User: The target is the hemerythrin-like metal-binding domain protein from Solimonas aquatica.

Target sequence: MLSFIDHYALAVGQGNSRRELIALLKQVSDYERVHRKEEEALMERLQYPGLAAHRQEHDRLMARIAELLLRVRNADEPAVRETEGLLKTSFMEHLAGPDAEFHLFLSQRRGGALRD

Starting binder sequence: SKLEDFFRLYLGRIKLMSLILSASEQLKLAEEYRKAGLEFLSDDPEAQKKVNKYFEERRKVLKKEVKEENQ

Predicted starting complex, target first:
Amino acid sequence: MLSFIDHYALAVGQGNSRRELIALLKQVSDYERVHRKEEEALMERLQYPGLAAHRQEHDRLMARIAELLLRVRNADEPAVRETEGLLKTSFMEHLAGPDAEFHLFLSQRRGGALRD
Amino acid sequence: SKLEDFFRLYLGRIKLMSLILSASEQLKLAEEYRKAGLEFLSDDPEAQKKVNKYFEERRKVLKKEVKEENQ
């Protein structure tokens, strides 16, 4: 049986629900806005040297979500069908790069910050 | 507390990814978050136990979903 995400992606790929995809994009945007605020605050407290670059990646991700939202509202069926894949790819790239870099910093910081 | 900071940061992200990622991808992410939590809370073994308990329960749920996806 397909997962919830796979069922939603299949429905979007068939062009079944523009409105559902708009709702998903808004929900993702809202969650990401709250998450980045908390994450960047923690990075600042820990003096993470990559904070500025990570903040830029958050800006890029938010801009991409906003772009996808505009495309879905204004666009033809190919743009609607593309949107789920682009959203997933954007988050997978953020997880594999910027988030992984922060987690590596946390692991290496253990020897320095946690000695005290 | 650092435990509250950890969960505040990661519960929102976990919920977000349940909307976007497959169960298999979520399993990998949950393990990365568990490791990060244990490092962040290295000075608090009781908080570490709570992190491990949360992610063990999450892993069980996700493994069931992976099995269902393969059927």

Reply: Every structure and outcome here comes from computational prediction, and no binding has been measured.

User: With the starting binder as the reference, might the L19R variant be expected to bind more poorly?

Reply: Yes, poorer binding is expected. L19, in the binder's first helix, rests against target L24, Q27 and Y31. With arginine, the complex cannot be modelled reliably, probably because a long, charged side chain suits this largely nonpolar patch poorly.

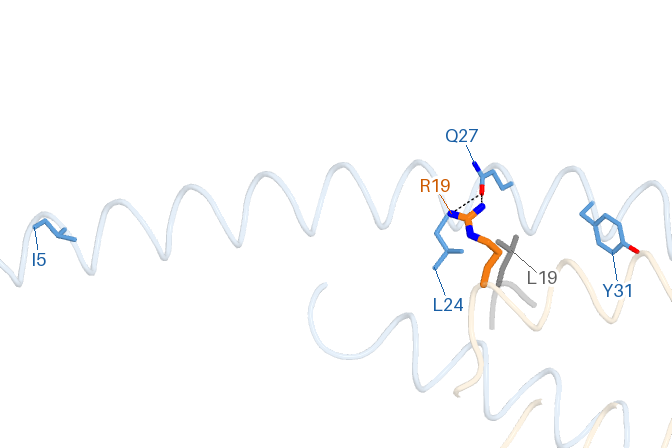
L19R beside target L24, Q27 and Y31, with the old side chain gray, the new one orange and target residues blue. The close-ups each come from a single predicted structure, whose polar contacts are dashed; the text follows the consensus of the predictions, so the two can differ.

User: Should R13F with I20G be considered a downgrade from the reference?

Reply: Yes, a large predicted downgrade. In the first helix, R13 forms a salt bridge with target E32 and a hydrogen bond with H35, while I20 nestles among target V28, L87, K88 and F91. The variant has no dependable placement. Losing either the charge or the hydrophobic bulk could be responsible.

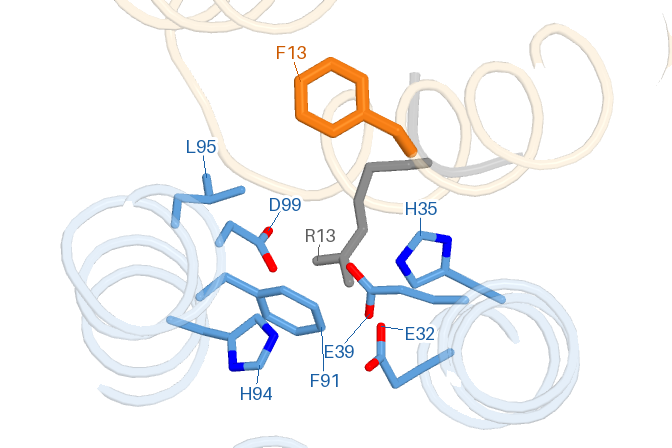
R13F laid onto the earlier pose, near target E32, H35, E39 and D99.

User: I20E: keep or toss, binding-wise?

Reply: Toss; predicted binding worsens sharply, and the binder's position becomes uncertain. Glutamate would put a charge against target V28, L87 and F91. The cost of shielding it from water likely outweighs any attraction to target K88.

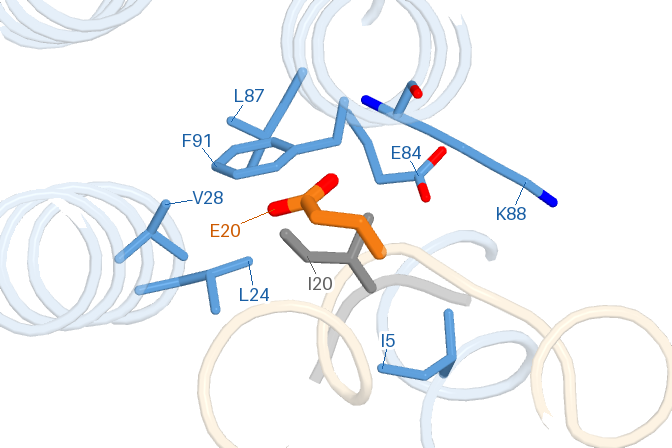
I20E laid onto the earlier pose, among target V28, L87, K88 and F91.

User: Is L9T with E25P an upgrade or a downgrade?

Reply: A large downgrade in predicted binding. Binder L9 touches target H35 and E39, and E25, in the second helix, pairs with target K88. No trustworthy complex emerges. Threonine adds polarity, while proline removes the salt bridge and may distort the helix, so either could contribute.

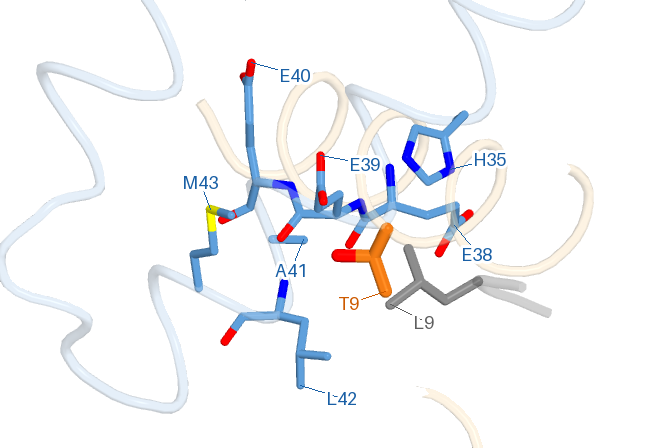
L9T laid onto the earlier pose, near target H35, E38, E39 and L42.

User: Might I20A be expected to bind more poorly?

Reply: Yes, much poorer binding is expected, with no clear docking position. Alanine is uncharged and favors helices, but is too short to fill the space beside target V28, L87 and F91. Together with I20E, this suggests the site needs both bulk and nonpolar character.

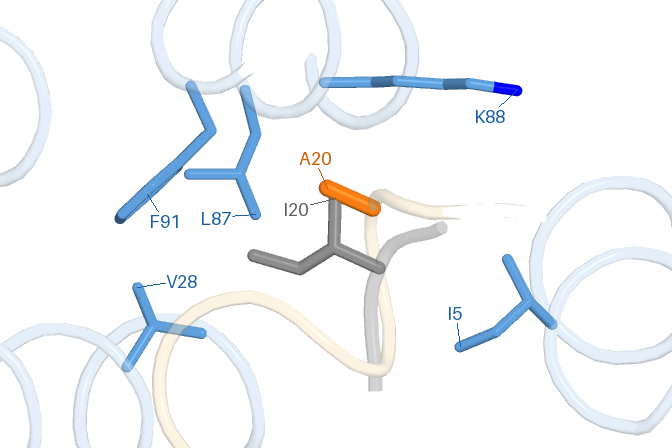
I20A laid onto the earlier pose, among target V28, L87, K88 and F91.

User: Should Y10H count as a downgrade?

Reply: No, the prediction is essentially a lateral move. Y10, in the first helix, hydrogen bonds to target H103, which the shorter histidine only grazes. Binder L9 also loses its packing against target H35. That hydrogen bond appears dispensable, but with nothing gained, the reference keeps Y10.

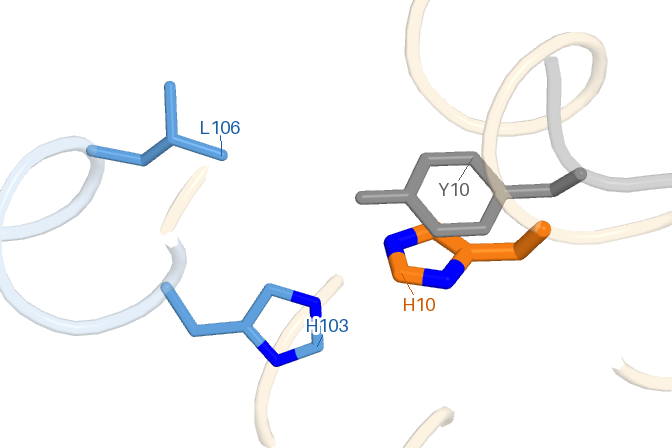
Y10H near target H103 and L106.

User: Keep or toss E25Q?

Reply: Toss; modelled binding worsens, and the arrangement of the complex is in doubt. Glutamine is nearly the same size as glutamate but cannot form the salt bridge with target K88, which points to the negative charge as the useful feature.

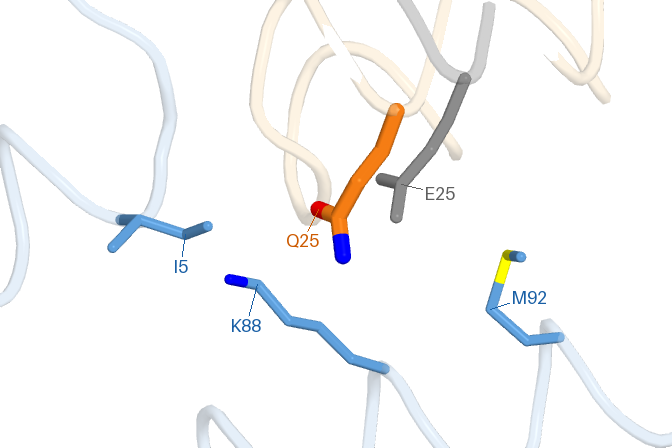
E25Q near target K88 and M92.

User: For binding, is R13Q with L21M an upgrade or a downgrade?

Reply: A predicted downgrade. Glutamine gives up the charge that pairs R13 with target E32. Methionine puts a more flexible chain in the binder loop, where L21 lies against target K88 and M92. The new contacts are unresolved, and the two effects cannot be separated.

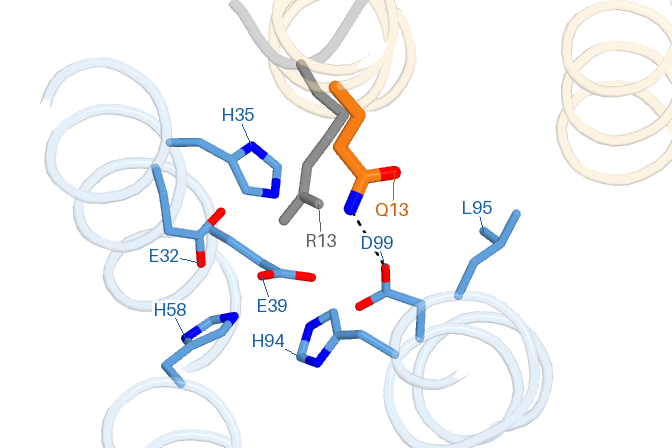
R13Q near target E32, H35, E39 and D99.

User: Might L9R with Y33T be expected to bind more poorly?

Reply: Yes, weaker binding is predicted, without a settled binding geometry. Arginine brings length and charge to the spot L9 fills beside target H35 and E39. In the second helix, threonine removes the ring Y33 holds against target H103. Either might disrupt the fit.

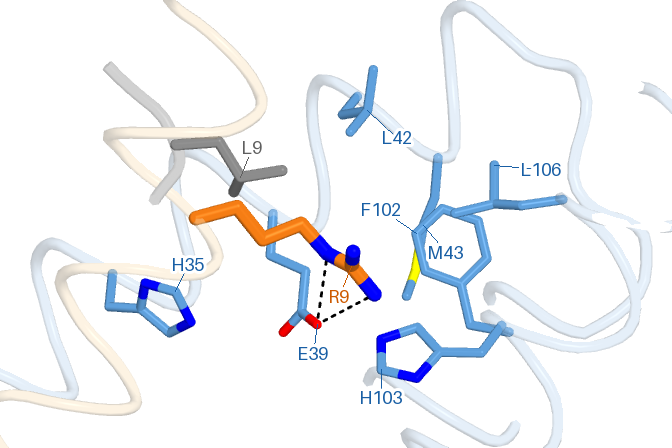
L9R near target H35, E39, L42 and F102.

User: Is E25H with Q71R a step down from the reference?

Reply: Yes, a computed downgrade, with no reliable complex to inspect. Binder Q71, at the chain's end, has no lasting target contact, whereas histidine at 25 forfeits the salt bridge to target K88. Given E25Q, that loss is the likelier cause, though this round does not isolate it.

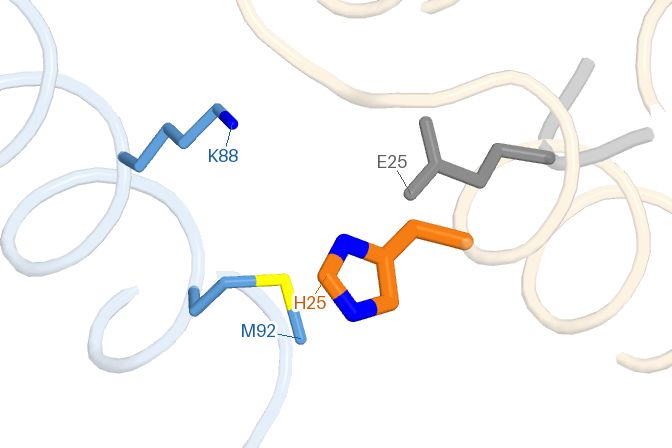
E25H near target K88 and M92.

User: L16Y with E69K: keep or toss?

Reply: Toss; binding is predicted to worsen. L16, in the first helix, fits among target V28, Y31 and F91, where a larger, hydroxyl-bearing ring may be awkward. E69K, in the third helix, should relieve repulsion from target D6, but the variant's placement is too uncertain to judge either replacement.

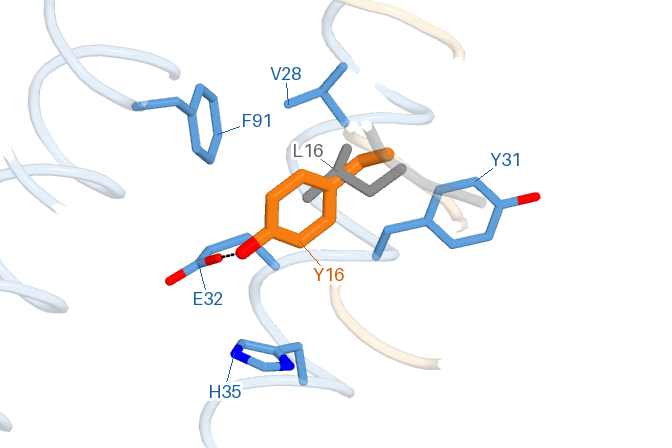
L16Y among target V28, Y31, E32, H35 and F91.

User: Is L16A with L21F an upgrade or a downgrade?

Reply: Neither; the prediction is a sideways move. A16 only brushes target Y31 and F91, while F21 keeps leucine's contacts with target K88 and M92 and adds F91. Elsewhere, binder L19 reaches target V28, R13 and E69 gain hydrogen bonds, and Y10 loses its bond to target H103. The gains may offset the lost packing at 16. The reference is still the starting binder.

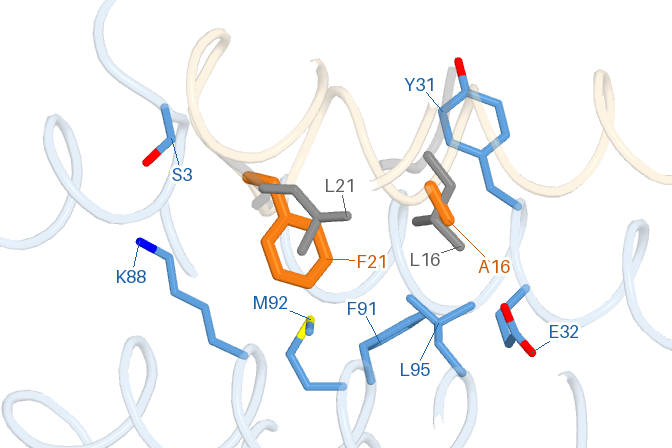
L21F and L16A near target Y31, K88, F91 and M92.

User: Might R13E with L19V be expected to bind more poorly?

Reply: Yes, poorer binding is expected, and the binder cannot be placed with confidence. Glutamate at 13 would face the like charge of target E32, and valine would reach less far toward target L24, Q27 and Y31. Both are plausible costs.

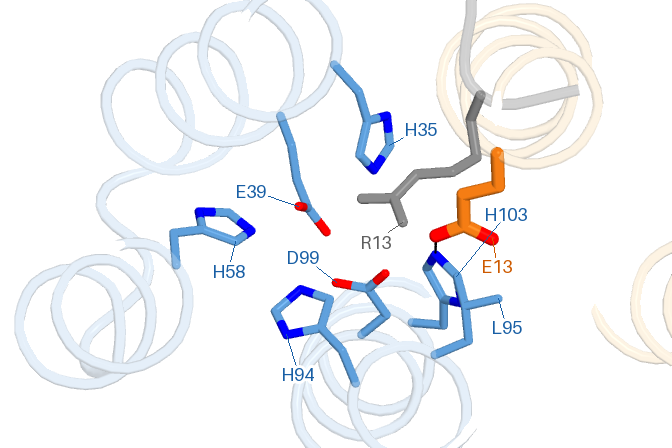
R13E near target H35, E39 and D99.

User: Should L29F with E65Q be considered a downgrade?

Reply: No, a predicted upgrade, and this variant becomes the reference. In the second helix, F29 leans on target L95 as leucine does, while position 65 in the third helix has no stable target contact either way. Binder R13 gains a salt bridge with target E39, L16 reaches target E32, and L21 reaches target F91. The larger ring may seat the binder more snugly, but neither replacement is tested alone.

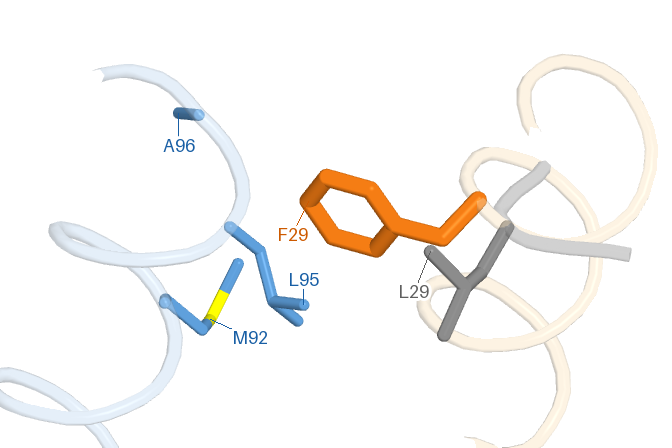
L29F beside target M92, L95 and A96.

User: Keep or toss K15S with E32L?

Reply: Toss; computed binding worsens. Binder K15, in the first helix, lies along target Y31 and hydrogen bonds to it. Binder E32, in the second, does likewise with target H103. Serine is much shorter and leucine's side chain cannot hydrogen bond, so both interactions could suffer, though the resulting structure is too doubtful to tell.

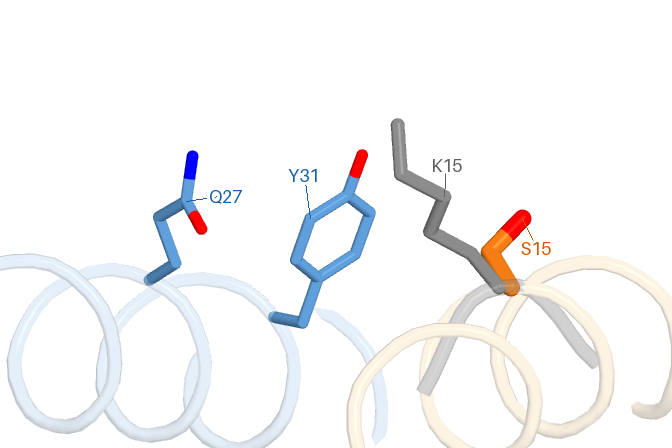
K15S near target Q27 and Y31.

User: For binding, is L9V an upgrade or a downgrade?

Reply: A large predicted upgrade, making this the reference. The backbone hydrogen bond to target H35 persists, but side-chain packing shifts from target H35 and E39 to E38, E39 and L42. Binder F29 now reaches target M92 in place of binder E25, and R8 sits near the like-charged target R45. The compact valine probably lets the helix settle better. Threonine has a similar shape, but its pairing with E25P leaves its own effect unknown.

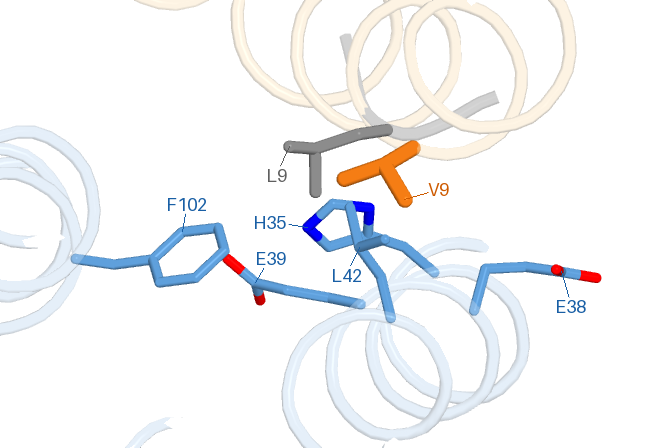
L9V among target H35, E38, E39, L42 and F102.

User: Might K2L with V66A be expected to bind more poorly?

Reply: No; it is predicted to bind better, and both replacements enter the reference. They sit in the binder's first and third helices, and neither position holds a steady target contact before or after. The contacts do not explain the gain.

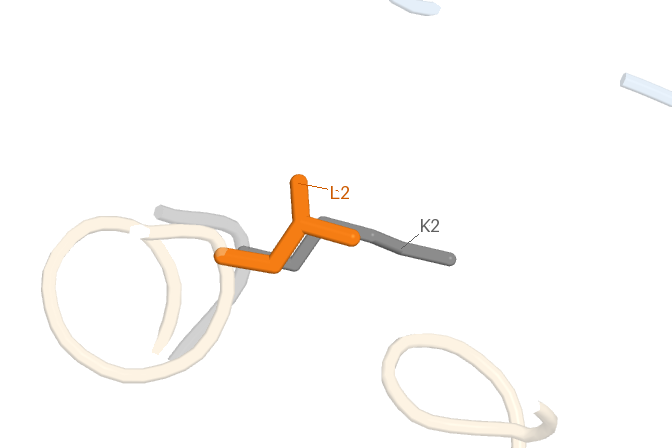
K2L, with no target residue close enough to be drawn.

User: Should Y10K with R13F count as a downgrade?

Reply: Yes, a large predicted downgrade, with no credible docking. In the reference, Y10 touches and hydrogen bonds to target H103, and R13 forms salt bridges with target E32, E39 and D99 and a hydrogen bond with H35. Phenylalanine can supply none of those polar links, and lysine removes the ring at 10. Since Y10H is tolerated in the starting binder, R13F is the stronger suspect, though it is never tested alone.

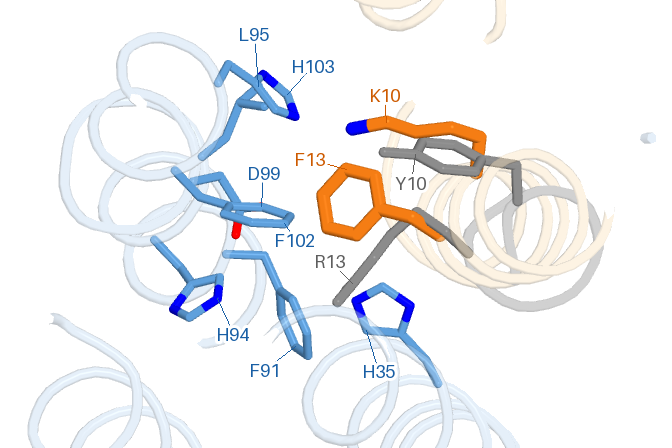
R13F and Y10K near target H35, L95, D99 and H103.

User: Which design is best overall, and what does this target want from a binder?

Reply: The best carries K2L, L9V, L29F, E65Q and V66A. Its interface is modelled with confidence, and its predicted binding is far better than the starting binder's.

Final sequence: SLLEDFFRVYLGRIKLMSLILSASEQLKFAEEYRKAGLEFLSDDPEAQKKVNKYFEERRKVLKKQAKEENQ

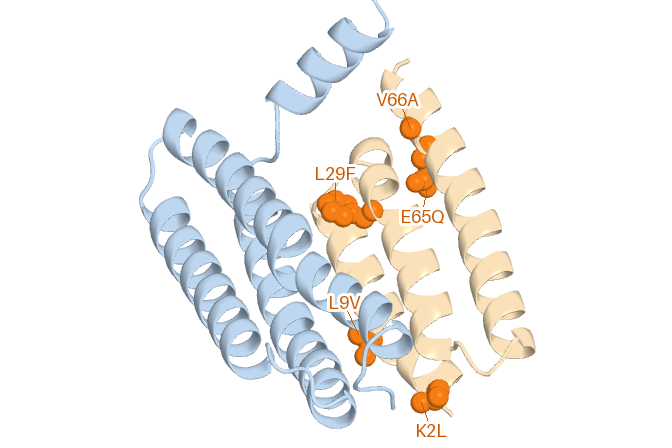
The final complex, with the target pale blue, the binder pale orange and side chains that differ from the start as orange spheres.

The predictions favor an interface carried by the binder's first two helices and the loop between them. Its hydrophobic part needs a bulky nonpolar side chain at 20, against target V28, L87 and F91, with leucine at 19 beside target Y31. Leucines at 16 and 21 extend that patch, although alanine and phenylalanine there are tolerated as a pair. Compact valine is favored at 9, near target L42. Phenylalanine at 29 covers target M92 and L95, but its benefit is seen only together with E65Q.

The predictions also favor complementary charges: glutamate at 25 for target K88, and arginine at 13 for target E32, E39 and D99. Every variant lacking R13 fares worse, though each carries another replacement. Binder Y10, E32 and Y33 surround target H103, with some latitude at 10. The clearest things to avoid are charge at 19 or 20, a small side chain at 20, and loss of the negative charge at 25.